How can a small helical protein cover exposed hydrophobic side chains on a β-sheet while also accommodating the charged residues around them? That is the problem this site on small ribosomal subunit protein bS6, from Hyphomicrobiales, poses for a 63-residue minibinder. All structures and binding outcomes here are computed, and none has been measured.

Target sequence: MPLYEHVYLARQDITNQQVESITKSIEDTVKDEGGSIDRIEYWGLRQLAYKIKKNRKAHYTMMNINASSETLKKVERQISLNENILRHISIKVDKFEDGPSLMMNSRSTESSE

Starting binder: GEEEEEEREREFRRAMRELQRFLARRGGPPSRYERQQLIEAFASGSPEALRELLRELRREAEQ

Predicted starting complex, target first:
Amino acid sequence: MPLYEHVYLARQDITNQQVESITKSIEDTVKDEGGSIDRIEYWGLRQLAYKIKKNRKAHYTMMNINASSETLKKVERQISLNENILRHISIKVDKFEDGPSLMMNSRSTESSE
Amino acid sequence: GEEEEEEREREFRRAMRELQRFLARRGGPPSRYERQQLIEAFASGSPEALRELLRELRREAEQ
């Protein structure tokens, strides 16, 4: 079954709990379709290179998704309908990393204000 | 201002689409190194980072 590293960016003005709710909704969709989530990493509230829909920062979340491409399309559609999500990317990979992503190491330098 | 920000977002989306299309046509998953570069470029949020990465991947494919 395909493996994806999925990252999404959420509006700066929602809470971490609201981010967790979005993540849970995506996880539920994946699981309902027979997939699984290997790891979830919250990368923090980070500065954007430019404003996106008037946001200067965004909540970055990474999800390691084990699912069919059809399931991933459903997730991406769900994301496109969510007004709180600014961007997303899914990258097909051959294996997940065992340890924290590099973004976890740089998290504190970007999480001001 | 706002028009410049929208242009940057369009550039980002275009660069991302080209990158994903390249990876799909190549047929194999990115290497561990390539995956790290992809995530770093995406996390920066800049179209320039994505375009630079695509140029590197195309050069490697020509070799």
């Amino acid at each position: 079954m395909p493996l994806y590293e999925h990252v999404y960016l959420a509006r700066q003005d929602i809470t971490n709990q609201q981010v967790e709710s979005i993540t849970k909704s995506i996880e539920d969709t994946v699981k309902d379709e027979g997939g699984s989530i290997d790891r979830i990493e919250y990368w923090g509230l980070r500065q954007l290179a430019y404003k996106i829909k008037k946001n200067r920062k965004a909540h970055y979340t990474m999800m390691n998704i084990n699912a069919s491409s059809e399931t991933l399309k459903k997730v991406e559609r769900q994301i496109s309908l969510n007004e709180n999500i600014l961007r997303h990317i899914s990258i097909k990979v051959d294996k997940f990393e065992d340890g924290p992503s590099l973004m976890m190491n740089s998290r504190s330098t970007e999480s001001s204000e | 201002g706002e028009e410049e920000e929208e242009e940057r977002e369009r550039e980002f989306r275009r660069a991302m689409r080209e990158l994903q299309r390249f990876l799909a046509r190549r047929g194999g998953p990115p290497s561990r190194y390539e995956r790290q570069q992809l995530i770093e470029a995406f996390a920066s949020g800049s179209p320039e980072a994505l375009r630079e990465l695509l140029r590197e991947l195309r050069r490697e494919a020509e070799q």

Each mutant carries one binder edit and is compared with the baseline, the best design so far. Only improvements are carried forward.

Binder Phe12, in helix 1, rests against target Arg87. If we introduce Phe12Glu, should we expect improvement?

Result: No, expect a decline. The mutant cannot be placed reliably on the target. Although glutamate could pair with arginine, the ring's broad surface probably serves better here.

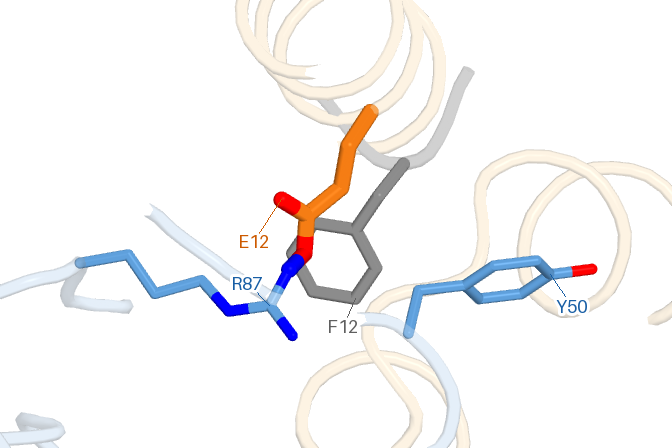
Phe12Glu near target Tyr50 and Arg87, with the old side chain gray, the new one orange and target residues blue. Dashes in these pictures mark polar contacts in a single prediction; some don't hold up in repeat predictions, and the text doesn't count them.

Binder loop residue Ser46 grazes target Ala49. Is it true that Ser46Asp binds more poorly than the baseline?

Result: No, predicted binding is comparable. Aspartate makes the same marginal contact, which may explain why the charge matters little.

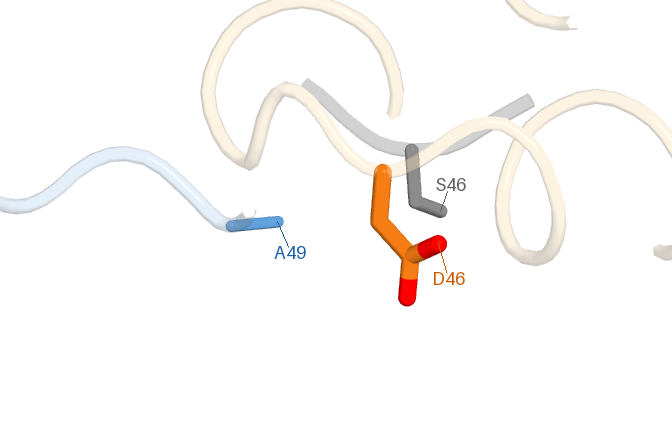
Ser46Asp beside target Ala49.

Binder Ile39, in helix 2, nestles against target Glu5, Trp43 and Ile91. Does Ile39Leu hurt binding?

Result: No, it is predicted to be essentially neutral. Leucine keeps only the Ile91 contact, and binder Gln36 and Ala43 lose target Leu102 and Met103, respectively. A similarly sized aliphatic group apparently suffices.

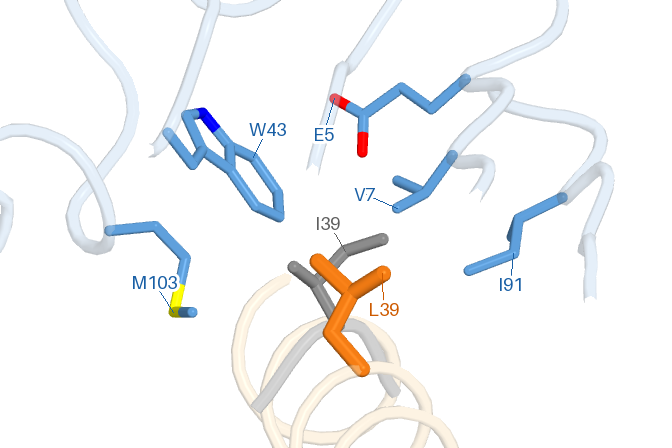
Ile39Leu among target Glu5, Trp43 and Ile91.

Binder loop residue Gly45 hydrogen-bonds through its backbone to target Arg87. Does Gly45Ile make the association less stable?

Result: Yes, the modelled association is less stable, and no dependable arrangement emerges. A branched side chain may crowd the site or distort the loop.

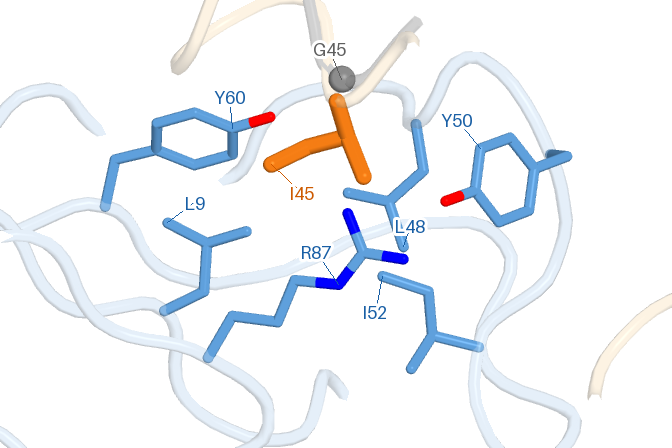
Gly45Ile with nearby target residues, including Tyr50, Tyr60 and Arg87.

Binder Ser44, at the end of helix 2, only brushes target Ala49. Is Ser44Glu harmful or helpful?

Result: Very helpful, by prediction, and this mutant becomes the baseline. Glutamate still only brushes Ala49, while binder Gln36 loses target Leu102, so the contacts do not explain the gain.

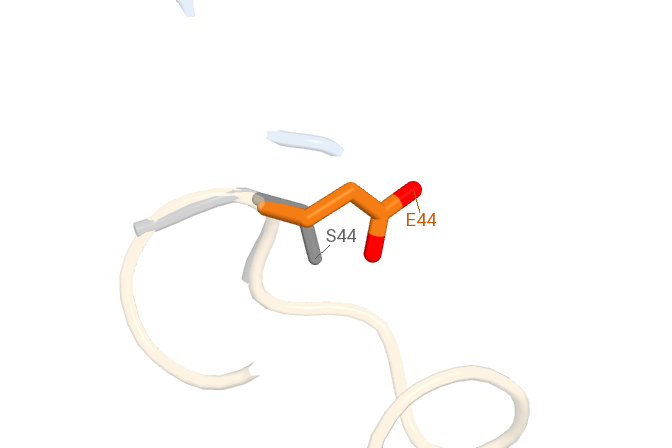
Ser44Glu, with no target residue close enough to draw.

Binder Ala43, in helix 2, touches target Met103 and makes a backbone hydrogen bond to target Tyr60. Does Ala43Ser make the binder less sticky?

Result: Yes, it is computed to be less sticky. Both interactions persist, but binder Arg35 loses its packing against target Glu5. The hydroxyl may be poorly suited to a nonpolar neighbour.

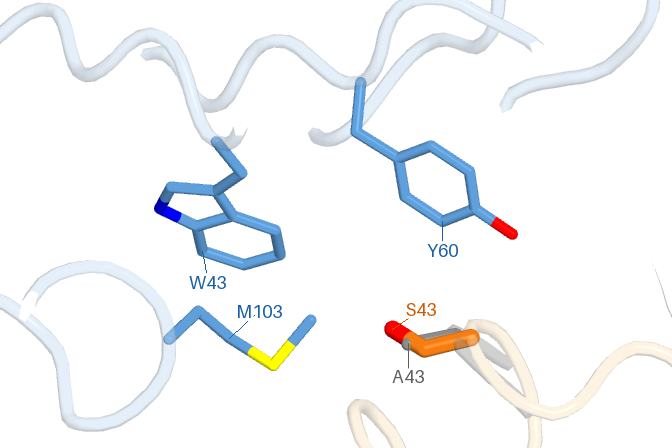
Ala43Ser near target Trp43, Tyr60 and Met103.

Binder Glu9, in helix 1, hydrogen-bonds to target Tyr50 and forms a salt bridge with target Arg87. Should we expect Glu9Ile to improve the binder?

Result: No, expect a steep decline, with no trustworthy bound structure. Isoleucine's side chain can make neither polar interaction, which is the likely cause.

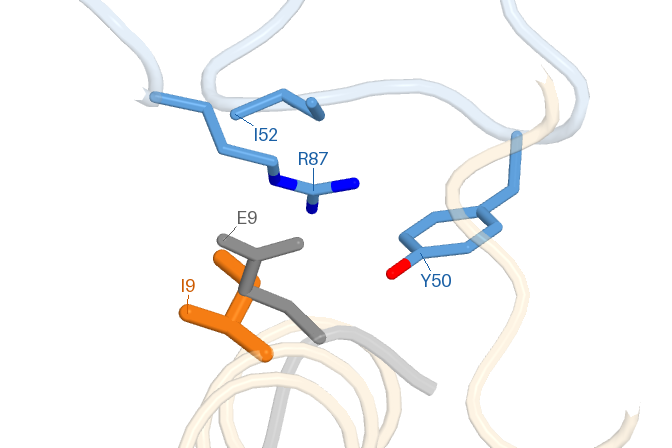
Glu9Ile near target Tyr50, Ile52 and Arg87.

Binder Ile39 still contacts target Glu5, Trp43 and Ile91. Would a colleague be justified in expecting Ile39Tyr to bind more poorly?

Result: Yes, predicted binding is weaker. Tyrosine keeps those partners, hydrogen-bonds to target Glu5 and reaches target Val7 and Met103. Neighbouring binder residues also gain contacts, though Arg35 loses packing against target Glu97. Since leucine is tolerated, the cost may lie in accommodating a bulkier, more polar group.

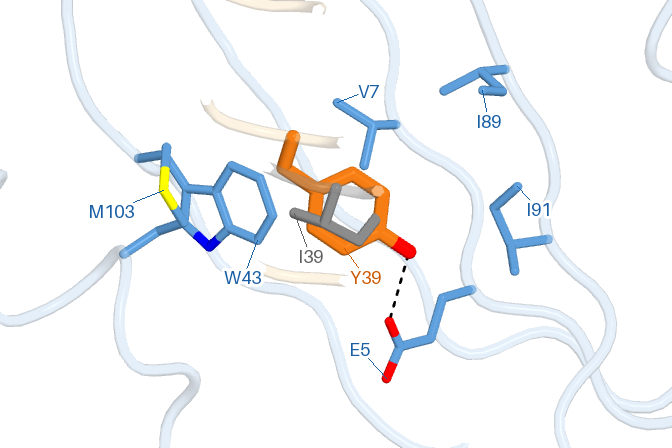
Ile39Tyr among target Glu5, Val7, Trp43, Ile91 and Met103.

Binder Leu38, in helix 2, leans on target Ile91. Would Leu38Gln hurt binding?

Result: Yes, predicted binding suffers greatly. Glutamine still meets Ile91, but binder Pro30 loses that residue and binder Ile39 loses target Glu5. An amide probably makes a poor cover for this hydrophobic spot.

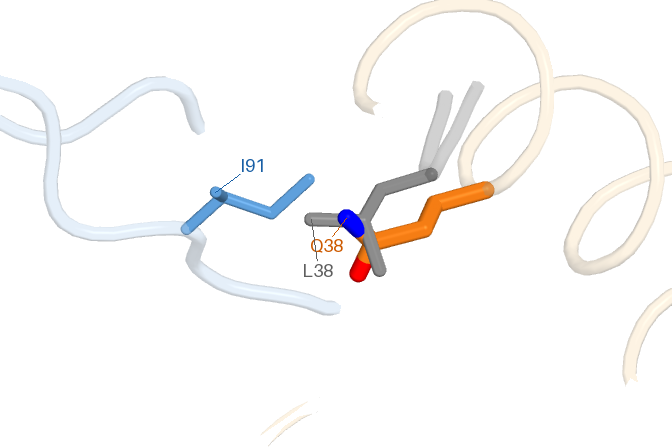
Leu38Gln beside target Ile91.

Binder Arg32, in helix 2, lies against target Glu97 and forms a salt bridge with it. Does Arg32Ile destabilize the association?

Result: Yes, the computed association is far less stable. Isoleucine scarcely reaches Glu97, and losing the charge pair is the likely reason.

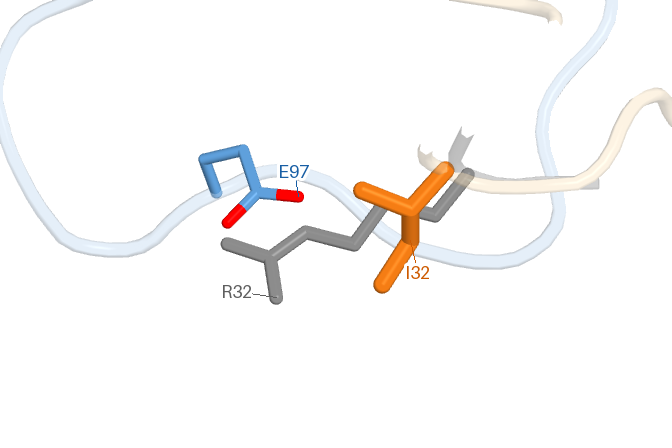
Arg32Ile beside target Glu97.

Binder Phe42, in helix 2, sits among target Val7, Leu9, Arg87, His88 and Ile89. Is Phe42Thr harmful or helpful?

Result: Very harmful, according to the prediction, which finds no convincing placement for the binder. Threonine is presumably too small and polar to cover this part of the sheet.

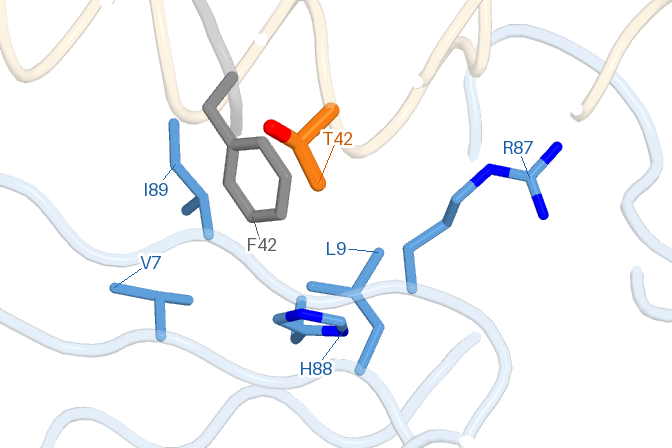
Phe42Thr among target Val7, Leu9, Arg87, His88 and Ile89.

Binder Ala24, in helix 1, has no lasting contact with the target. With Ala24Glu, does the binder become less sticky?

Result: No, it is predicted to become stickier, and the edit joins Ser44Glu in the baseline. Glutamate finds no steady partner on the target either, leaving the gain unexplained by contacts.

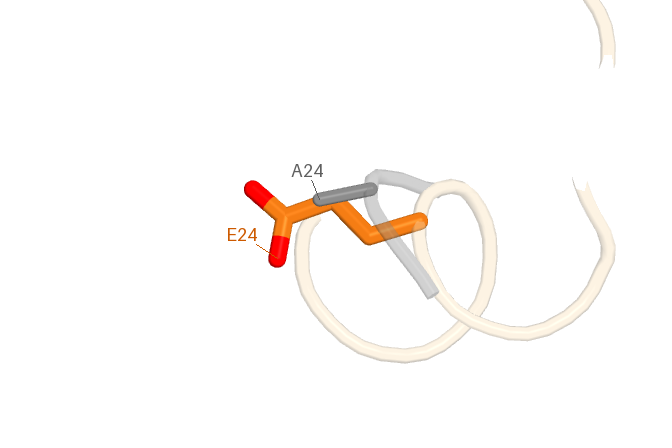
Ala24Glu, with no target residue within drawing range.

Binder Gln37, in helix 2, does not consistently touch the target. If we introduce Gln37Leu, should the binder improve?

Result: No, expect a large decline. Leucine also makes no consistent contact, so the interface offers no direct explanation.

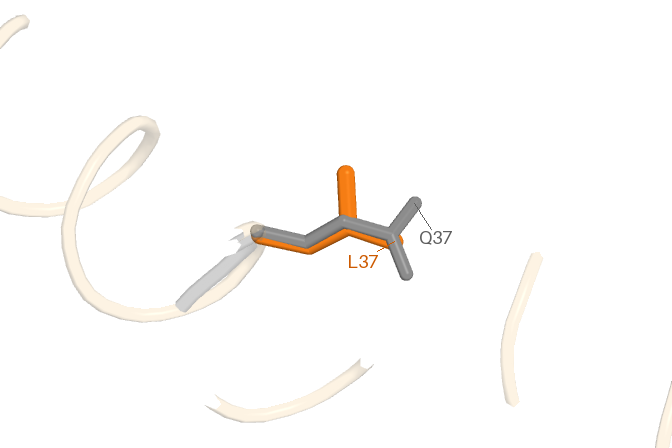
Gln37Leu, with no target residue near enough to show.

Binder Gln36, in helix 2, touches target Leu102 again in the current baseline. Is it true that Gln36Arg binds more poorly?

Result: Yes, predicted binding is much poorer. Arginine retains the Leu102 contact, and binder Arg35 gains a hydrogen bond to the backbone of target Lys95. These contacts do not account for the loss, though repulsion from binder Arg32 and Arg35 might.

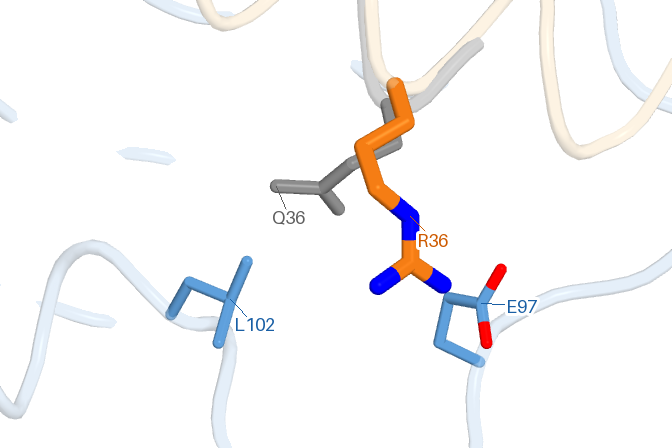
Gln36Arg near target Glu97 and Leu102.

Binder Leu23, in helix 1, has no regular partner on the target. Before ordering Leu23Arg, should we expect it to hurt binding?

Result: No, expect an essentially neutral edit. Arginine adds a hydrogen bond to the backbone of target Ser90, perhaps offset by the cost of immobilizing a flexible, well-hydrated side chain.

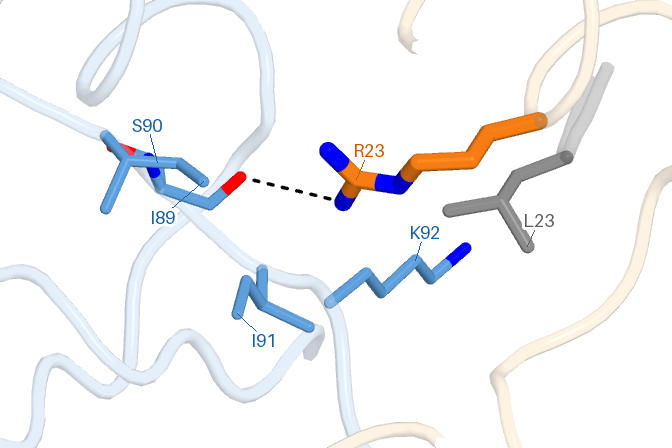
Leu23Arg near target Ile89, Ser90, Ile91 and Lys92.

Binder Arg8, in helix 1, lies against target Tyr50 and makes a backbone hydrogen bond to it. Does Arg8Ala make the association less stable?

Result: Yes, modelled stability falls sharply. Alanine preserves both interactions, so the cause is uncertain, but its methyl group may cover much less of the tyrosine.

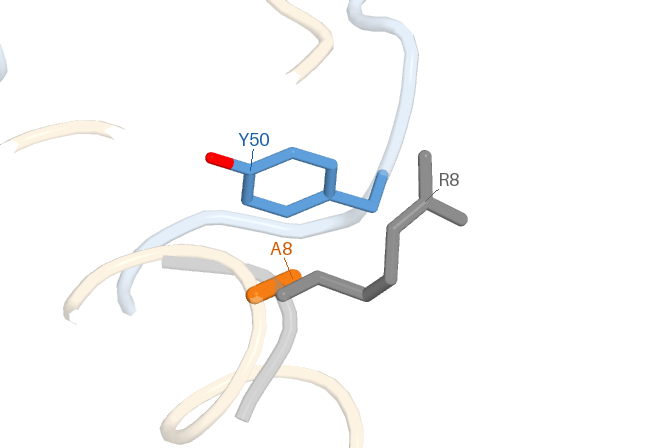
Arg8Ala beside target Tyr50.

Binder Phe42 still spans target Val7, Leu9, Arg87, His88 and Ile89. Is Phe42Leu harmful or helpful?

Result: Very harmful, by prediction. Leucine loses His88, keeps the other partners and adds a backbone hydrogen bond to Arg87. Binder Gln20 gains a hydrogen bond to the backbone of target Ser90, but binder Arg8 and Glu9 lose theirs to target Tyr50, and binder Arg35 loses target Val93. Together with Phe42Thr, this suggests that the ring's size and shape matter beyond hydrophobicity alone.

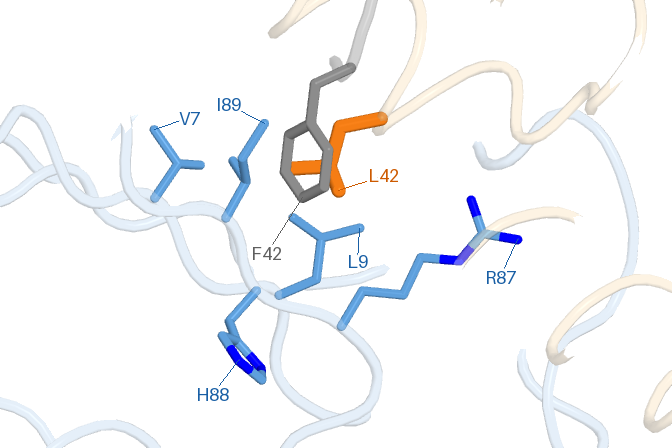
Phe42Leu among target Val7, Leu9, Arg87, His88 and Ile89.

Binder Glu5, in helix 1, rests against target Lys51. Does Glu5Asp leave the binder less sticky?

Result: No, it is computed to be stickier, and the edit is kept. Aspartate maintains the Lys51 contact, while binder Arg8 loses its backbone hydrogen bond to target Tyr50. The shorter acid may sit more favorably near the lysine, but the contacts do not establish why.

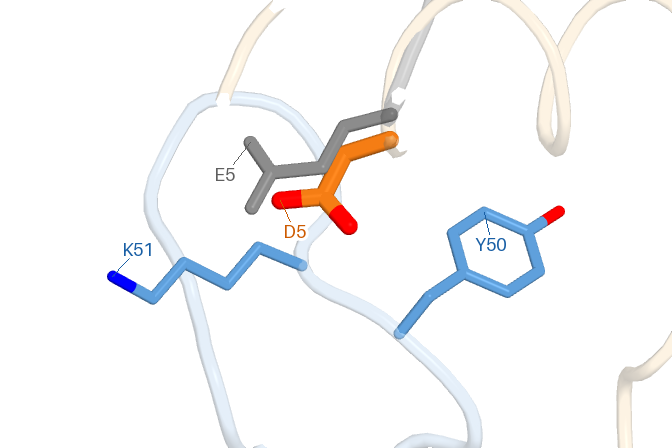
Glu5Asp near target Tyr50 and Lys51.

The best design overall is Glu5Asp + Ala24Glu + Ser44Glu. It is predicted to bind far better than the starting binder, with a confidently modelled interface.

Final binder: GEEEDEEREREFRRAMRELQRFLERRGGPPSRYERQQLIEAFAEGSPEALRELLRELRREAEQ

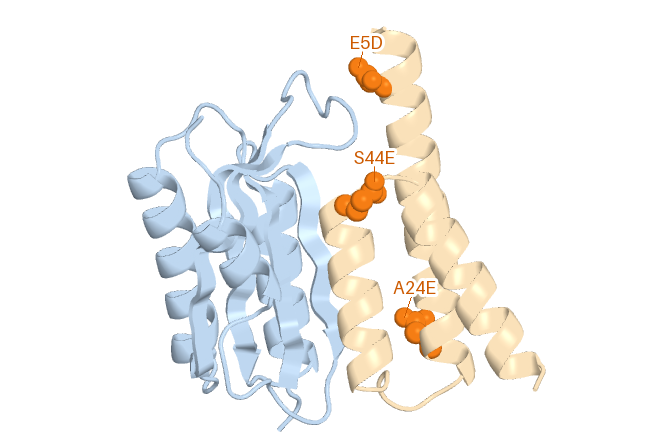
The final complex, with the target pale blue, the binder pale orange and the side chains of Glu5Asp + Ala24Glu + Ser44Glu as orange spheres.

For this target, the predictions favor a hydrophobic centre flanked by matched charges. At the centre, the binder does best with aromatic Phe42 over target Val7, Leu9 and Ile89, nonpolar Leu38 against target Ile91, and isoleucine or leucine at position 39. Binder Ala43 and Gly45 are best left small, with their backbones bonding to target Tyr60 and Arg87.

Around that centre, the models favor binder Glu9 and Phe12 against target Arg87, binder Arg8 along target Tyr50, and binder Arg32 paired with target Glu97. Binder Arg35 also bridges to target Glu5 and Glu97, although no mutant tests it. Aspartate at binder position 5 and glutamate at 24 and 44 are favored without forming new contacts, but an acid at 46 brings no clear benefit.

The predictions argue against shrinking binder Phe42, making positions 38 or 43 polar, removing the salt bridges at 9 and 32, or placing arginine at 36, leucine at 37 or tyrosine at 39. Extra contacts alone are no assurance of better predicted binding.